# Substitutions in a minibinder against a Burkholderiales general stress protein

The target was a general stress protein from Burkholderiales with an FMN-binding split barrel domain.

Target sequence: MHKSTSKDLFDLVSEFDIAMLVTHSPNGMHARPMAIARLDVGMCTTYFVTDLNSIKVDEINANPHALVTFQGARKYASVSGELSILKDRELIEGMWKEMWKVWFPNGKSDPNIAILKFTAHEGEFWDNAGMQALKYVYSAAKAYISGTRPEPDKEQHSKVVLKQGK

Starting 82-residue minibinder: DREIEDLLRQLERSDDPQAVLFAILYEMKRMVRRGASREELEEVYDQIEEILRRRGMPPERARGFIARARDVFERAFRRLQQ

The site spanned target strands bearing Ile18, Pro33, Ala35 and Val49, and a helix bearing Met99, Trp100, Val102 and Trp103. Charged target residues, including Arg32, Lys56, Glu98 and Lys101, accompanied this nonpolar surface. The binder met it mainly through helices 2 and 4.

All structures and binding outcomes here came from computation, not experiment. Each mutant was made from, and compared with, the baseline, meaning the best design up to that point.

## A19W

This substitution was predicted to be severely damaging. Binder Ala19, in helix 2, had only grazed target Arg32, Pro33, Met34 and Lys56. The mutant could not be placed reliably, so its contacts were unknown, but tryptophan probably needed more room than was available.

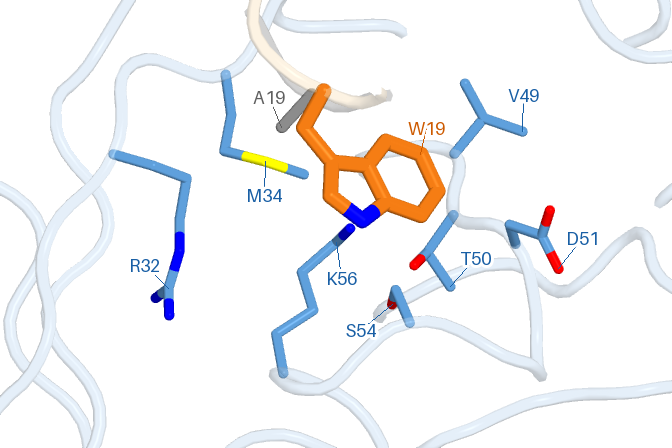
A19W overlaid on the baseline pose, with the old side chain gray, the new one orange and target residues, including Arg32, Met34 and Lys56, blue. Dashes in these pictures mark polar contacts in a single prediction; the discussion ignores those that don't recur across predictions.

## F22Y

The mutant was predicted to bind more weakly. In helix 2, binder Phe22 had rested against target Val49, Trp100, Trp103 and Phe104; tyrosine kept only Val49 and Trp103. Binder Gln18 also lost its hydrogen bond to the target's Asp51 backbone. The added hydroxyl seemingly fitted this nonpolar pocket poorly.

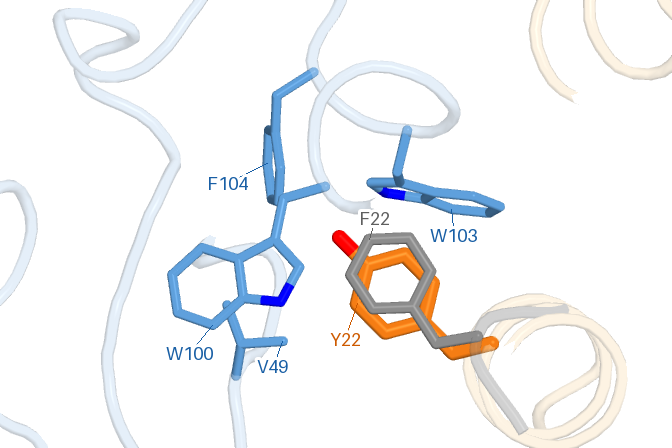
F22Y among target Val49, Trp100, Trp103 and Phe104.

## A23V

Valine came out far behind in the prediction. Binder Ala23, in helix 2, had touched target Ile18 and Pro33, whereas valine met only Pro33. Binder Leu7, Asp16 and Gln18 lost contacts too, suggesting that the branched side chain kept the helix from seating closely.

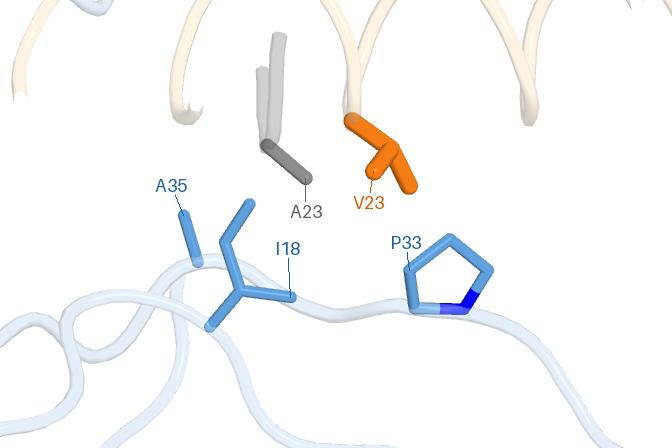
A23V beside target Ile18, Pro33 and Ala35.

## K29E

This charge reversal was computed to be favorable and entered the baseline. Glutamate retained this helix 2 position's contact with target Met99 and added a salt bridge to target Lys97, while binder Arg33 paired with target Asp17. Removing a positive charge near Lys97 may also have relieved repulsion.

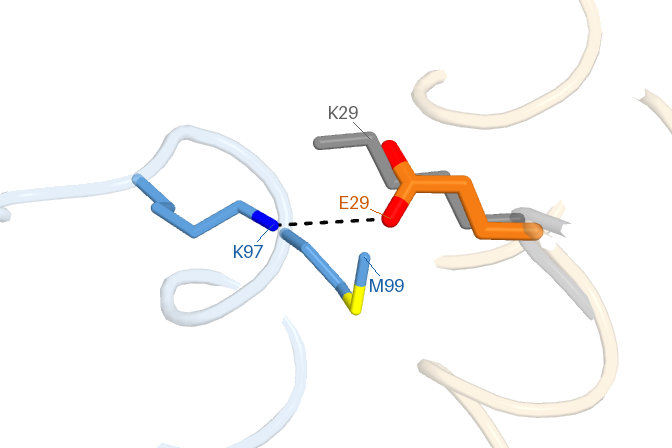
K29E with target Lys97 and Met99.

## R79E

The substitution was predicted to be tolerated, with no real gain, and was not retained. Neither arginine nor glutamate at this helix 4 position engaged the target consistently, which probably explained why the charge mattered little.

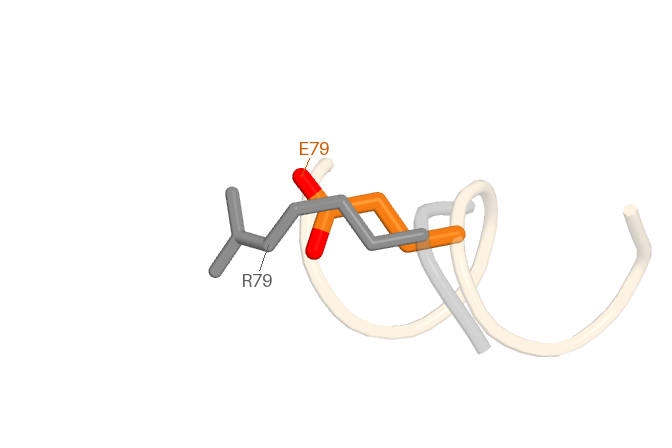
R79E, with no target residue near enough to draw.

## D15G

The modelled interaction got weaker. Binder Asp15, in a loop, had brushed target His30 and Ile55, and glycine brushed only Ile55. Such marginal contacts explained little, though glycine may have loosened the loop.

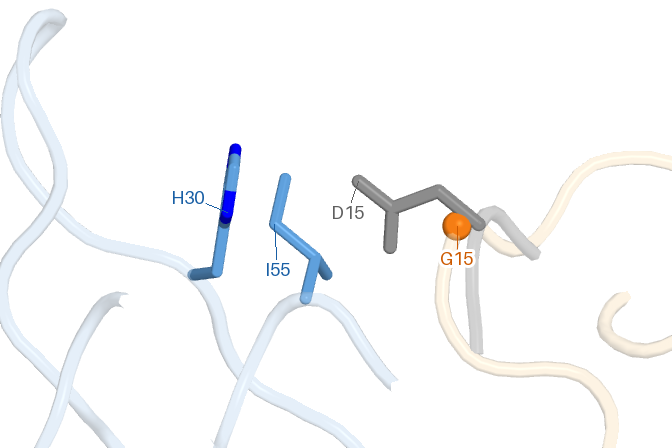
D15G near target His30 and Ile55.

## A19E

Glutamate was computed to be highly unfavorable. Where alanine had made only light contact, it pressed against target Arg32 and Met34, hydrogen-bonded to Thr50 and formed a salt bridge with Lys56. However, binder Asp16 stopped packing against target Lys56, and binder Gln18 lost its contact with target Thr50 and its bond to the Asp51 backbone. The longer side chain apparently displaced its neighbors.

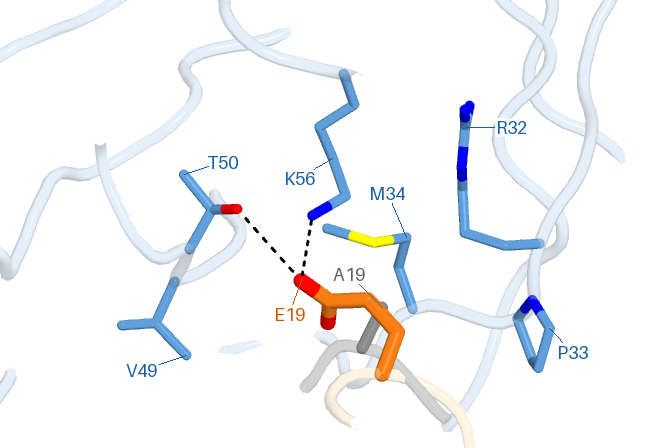
A19E amid target Arg32, Met34, Thr50 and Lys56.

## F22M

This mutant was predicted to bind more tightly, making K29E+F22M the baseline. Methionine stayed against target Val49 and Trp100 but gave up Trp103 and Phe104. The contacts alone did not explain the gain; a flexible nonpolar chain may have fitted the pocket with less strain than either aromatic ring.

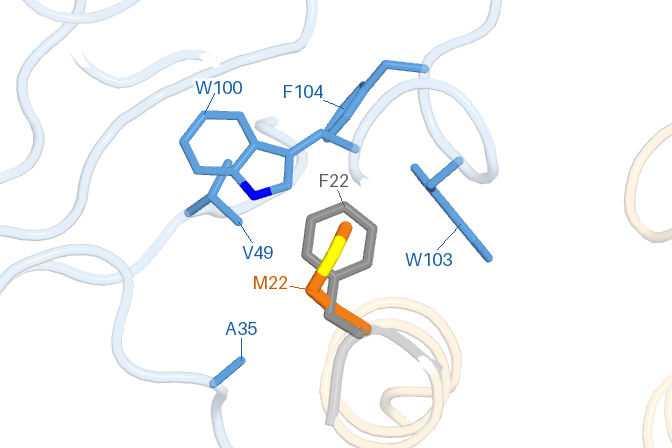
F22M with target Ala35, Val49, Trp100, Trp103 and Phe104.

## A19Y

Tyrosine fell far behind the baseline in the prediction. Alanine had leaned on target Arg32, and tyrosine additionally reached Pro33, Met34 and Thr50, hydrogen-bonding to the last. Despite other gains nearby, binder Asp16 lost its salt bridge to target Arg32, and binder Leu7 left target Pro33. As with tryptophan and glutamate, excess size was the likely cause.

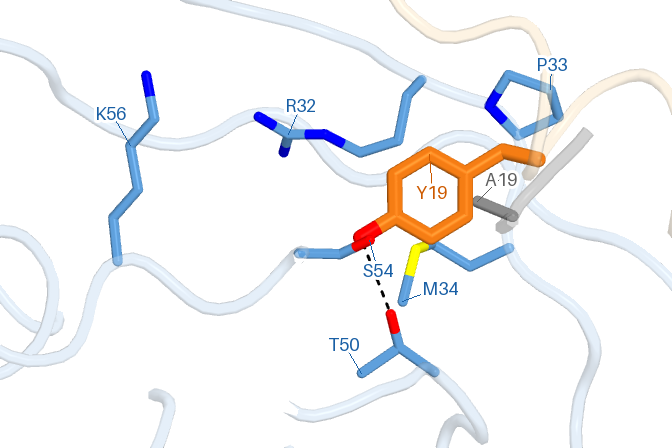
A19Y beside target Arg32, Pro33, Met34 and Thr50.

## R68D

The modelled interaction became much weaker. From helix 4, binder Arg68 had hydrogen-bonded to the backbone of target Lys101 and Val102 and lain against Val102 and Pro105. Aspartate kept only the packing against Val102, presumably because a short carboxylate could not donate hydrogen bonds to backbone carbonyls. A salt bridge gained between binder Arg75 and target Glu98 did not compensate.

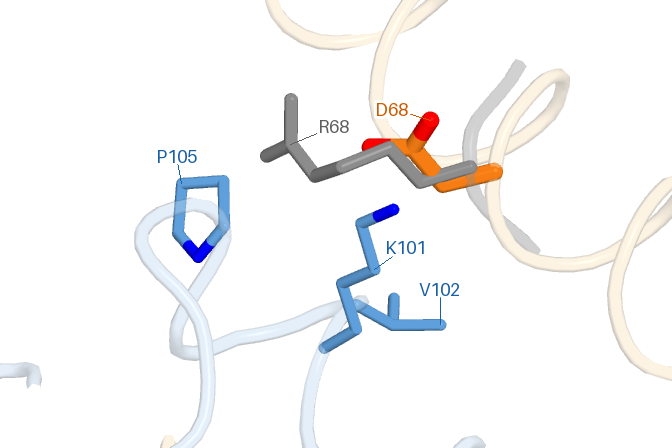
R68D with target Lys101, Val102 and Pro105.

## F65M

Methionine was predicted to be advantageous, and the baseline became K29E+F22M+F65M. This helix 4 position contacted target Val102 and Trp103 both before and after. Elsewhere, binder Arg68 gained packing against target Lys101, and binder Arg75 formed a salt bridge with target Glu98. The more pliable side chain perhaps let the helix settle better.

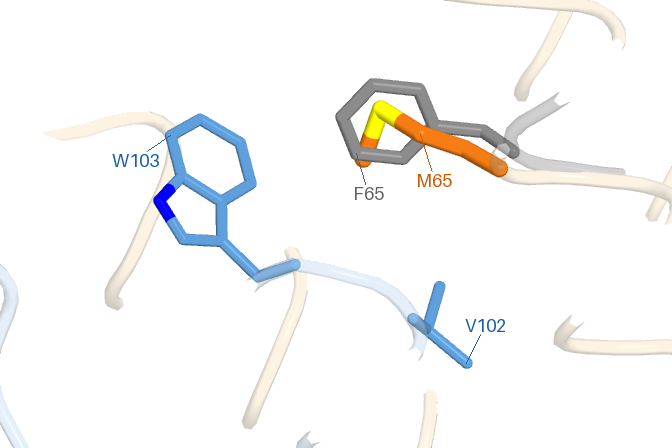
F65M against target Val102 and Trp103.

## L25F

The mutant was predicted to bind far more weakly. Like leucine, phenylalanine in helix 2 touched target Met99 and Val102. Binder Phe73 newly reached Met99, but binder Asp71 lost its salt bridge to target Lys101, and binder Val72 also left that lysine. The ring may have nudged helix 4 out of place.

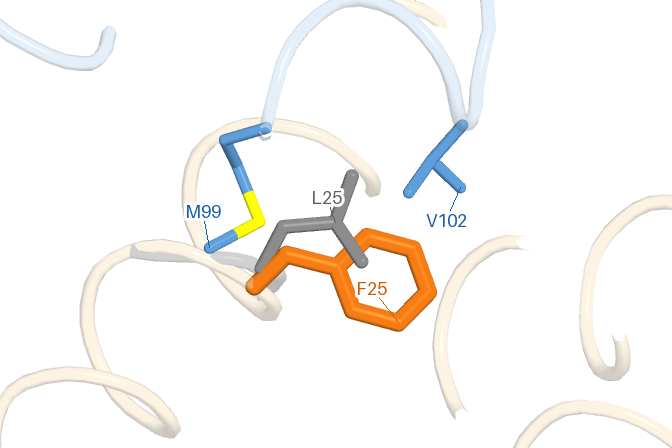
L25F beside target Met99 and Val102.

## V72E

This substitution was computed to be unfavorable. Binder Val72, in helix 4, had sat against target Met99 and Lys101, whereas glutamate met Met99 and Glu98. The salt bridges from binder Asp71 and Arg75 disappeared. An acid next to target Glu98 plausibly upset the local charge pairing.

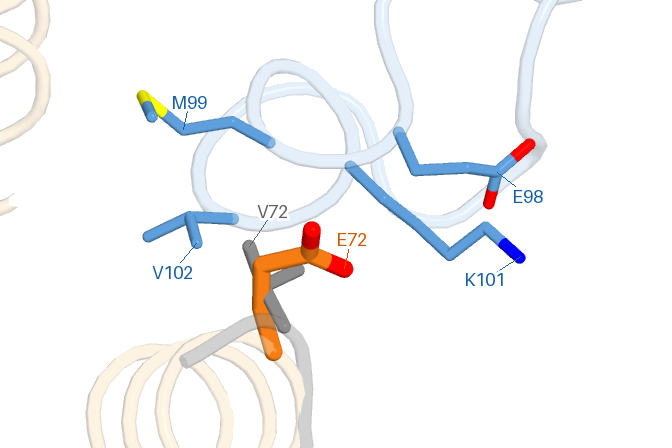
V72E near target Glu98, Met99 and Lys101.

## P17L

Leucine came out about level in the prediction and was not carried forward. Both residues, at the start of binder helix 2, contacted target Trp103, suggesting that either nonpolar side chain sufficed.

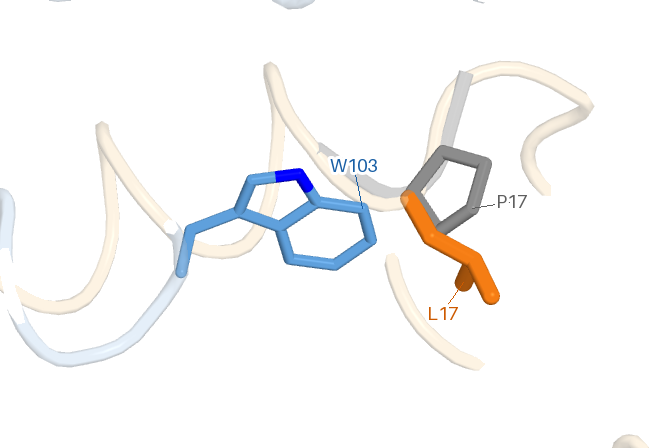
P17L next to target Trp103.

## D16Y

Tyrosine in this loop was predicted to be very damaging. Binder Asp16 had formed salt bridges with target Arg32 and Lys56. Tyrosine touched and hydrogen-bonded to Arg32 but replaced neither bridge, and binder Gln18 lost its hydrogen bond to Lys56. This basic patch appeared to need a negative partner.

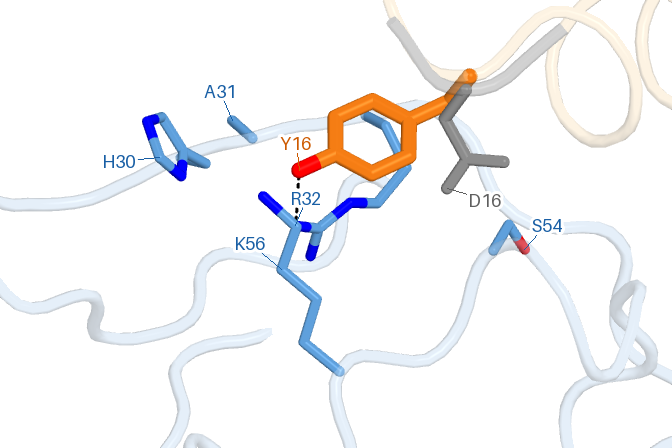
D16Y with target His30, Arg32 and Lys56.

## E27K

The modelled interaction was essentially unchanged, so the baseline stood. Binder Glu27, in helix 2, had skimmed target Ile18. Lysine packed against it and formed a salt bridge with target Asp17, which binder Arg30 also engaged. The contacts did not reveal why these additions brought no benefit.

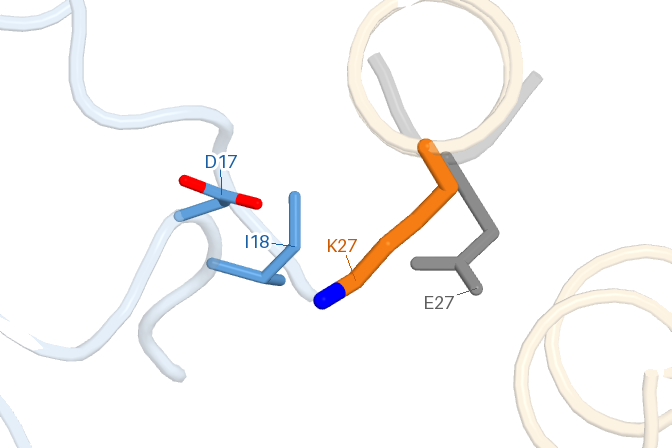
E27K beside target Asp17 and Ile18.

## K29E+F22M+F65M

The best design carried K29E+F22M+F65M and came out far ahead of the start in the prediction. Its interface was modelled with confidence, although binder Glu29 no longer showed the salt bridge to target Lys97.

Final sequence: DREIEDLLRQLERSDDPQAVLMAILYEMERMVRRGASREELEEVYDQIEEILRRRGMPPERARGMIARARDVFERAFRRLQQ

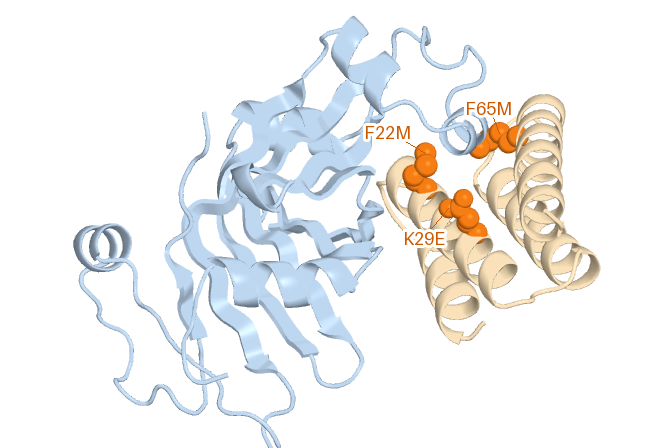
The final complex, with the target pale blue, the binder pale orange and the K29E+F22M+F65M side chains as orange spheres.

## What the target wanted from a binder

The predictions favored a close-fitting nonpolar core on binder helices 2 and 4. Alanine suited positions 19 and 23, facing the target strands. Leu25 suited target Met99 and Val102, while methionine was preferred to phenylalanine at binder positions 22 and 65, beside the target's tryptophans.

Around that core, they favored specific polar partners: binder Asp16 for target Arg32 and Lys56, binder Arg68 for the backbone of target Lys101 and Val102, and glutamate over lysine at binder position 29. Binder Gln18 was never varied, but loss of its hydrogen bonds repeatedly accompanied weaker predicted binding. Binder positions 17, 27 and 79 tolerated the substitutions tried.

The predictions argued against extra bulk at binder positions 19, 23 and 25, tyrosine at 16 or 22, glycine at 15, and acids in place of Arg68 or Val72. New contacts counted for little when they cost established ones nearby.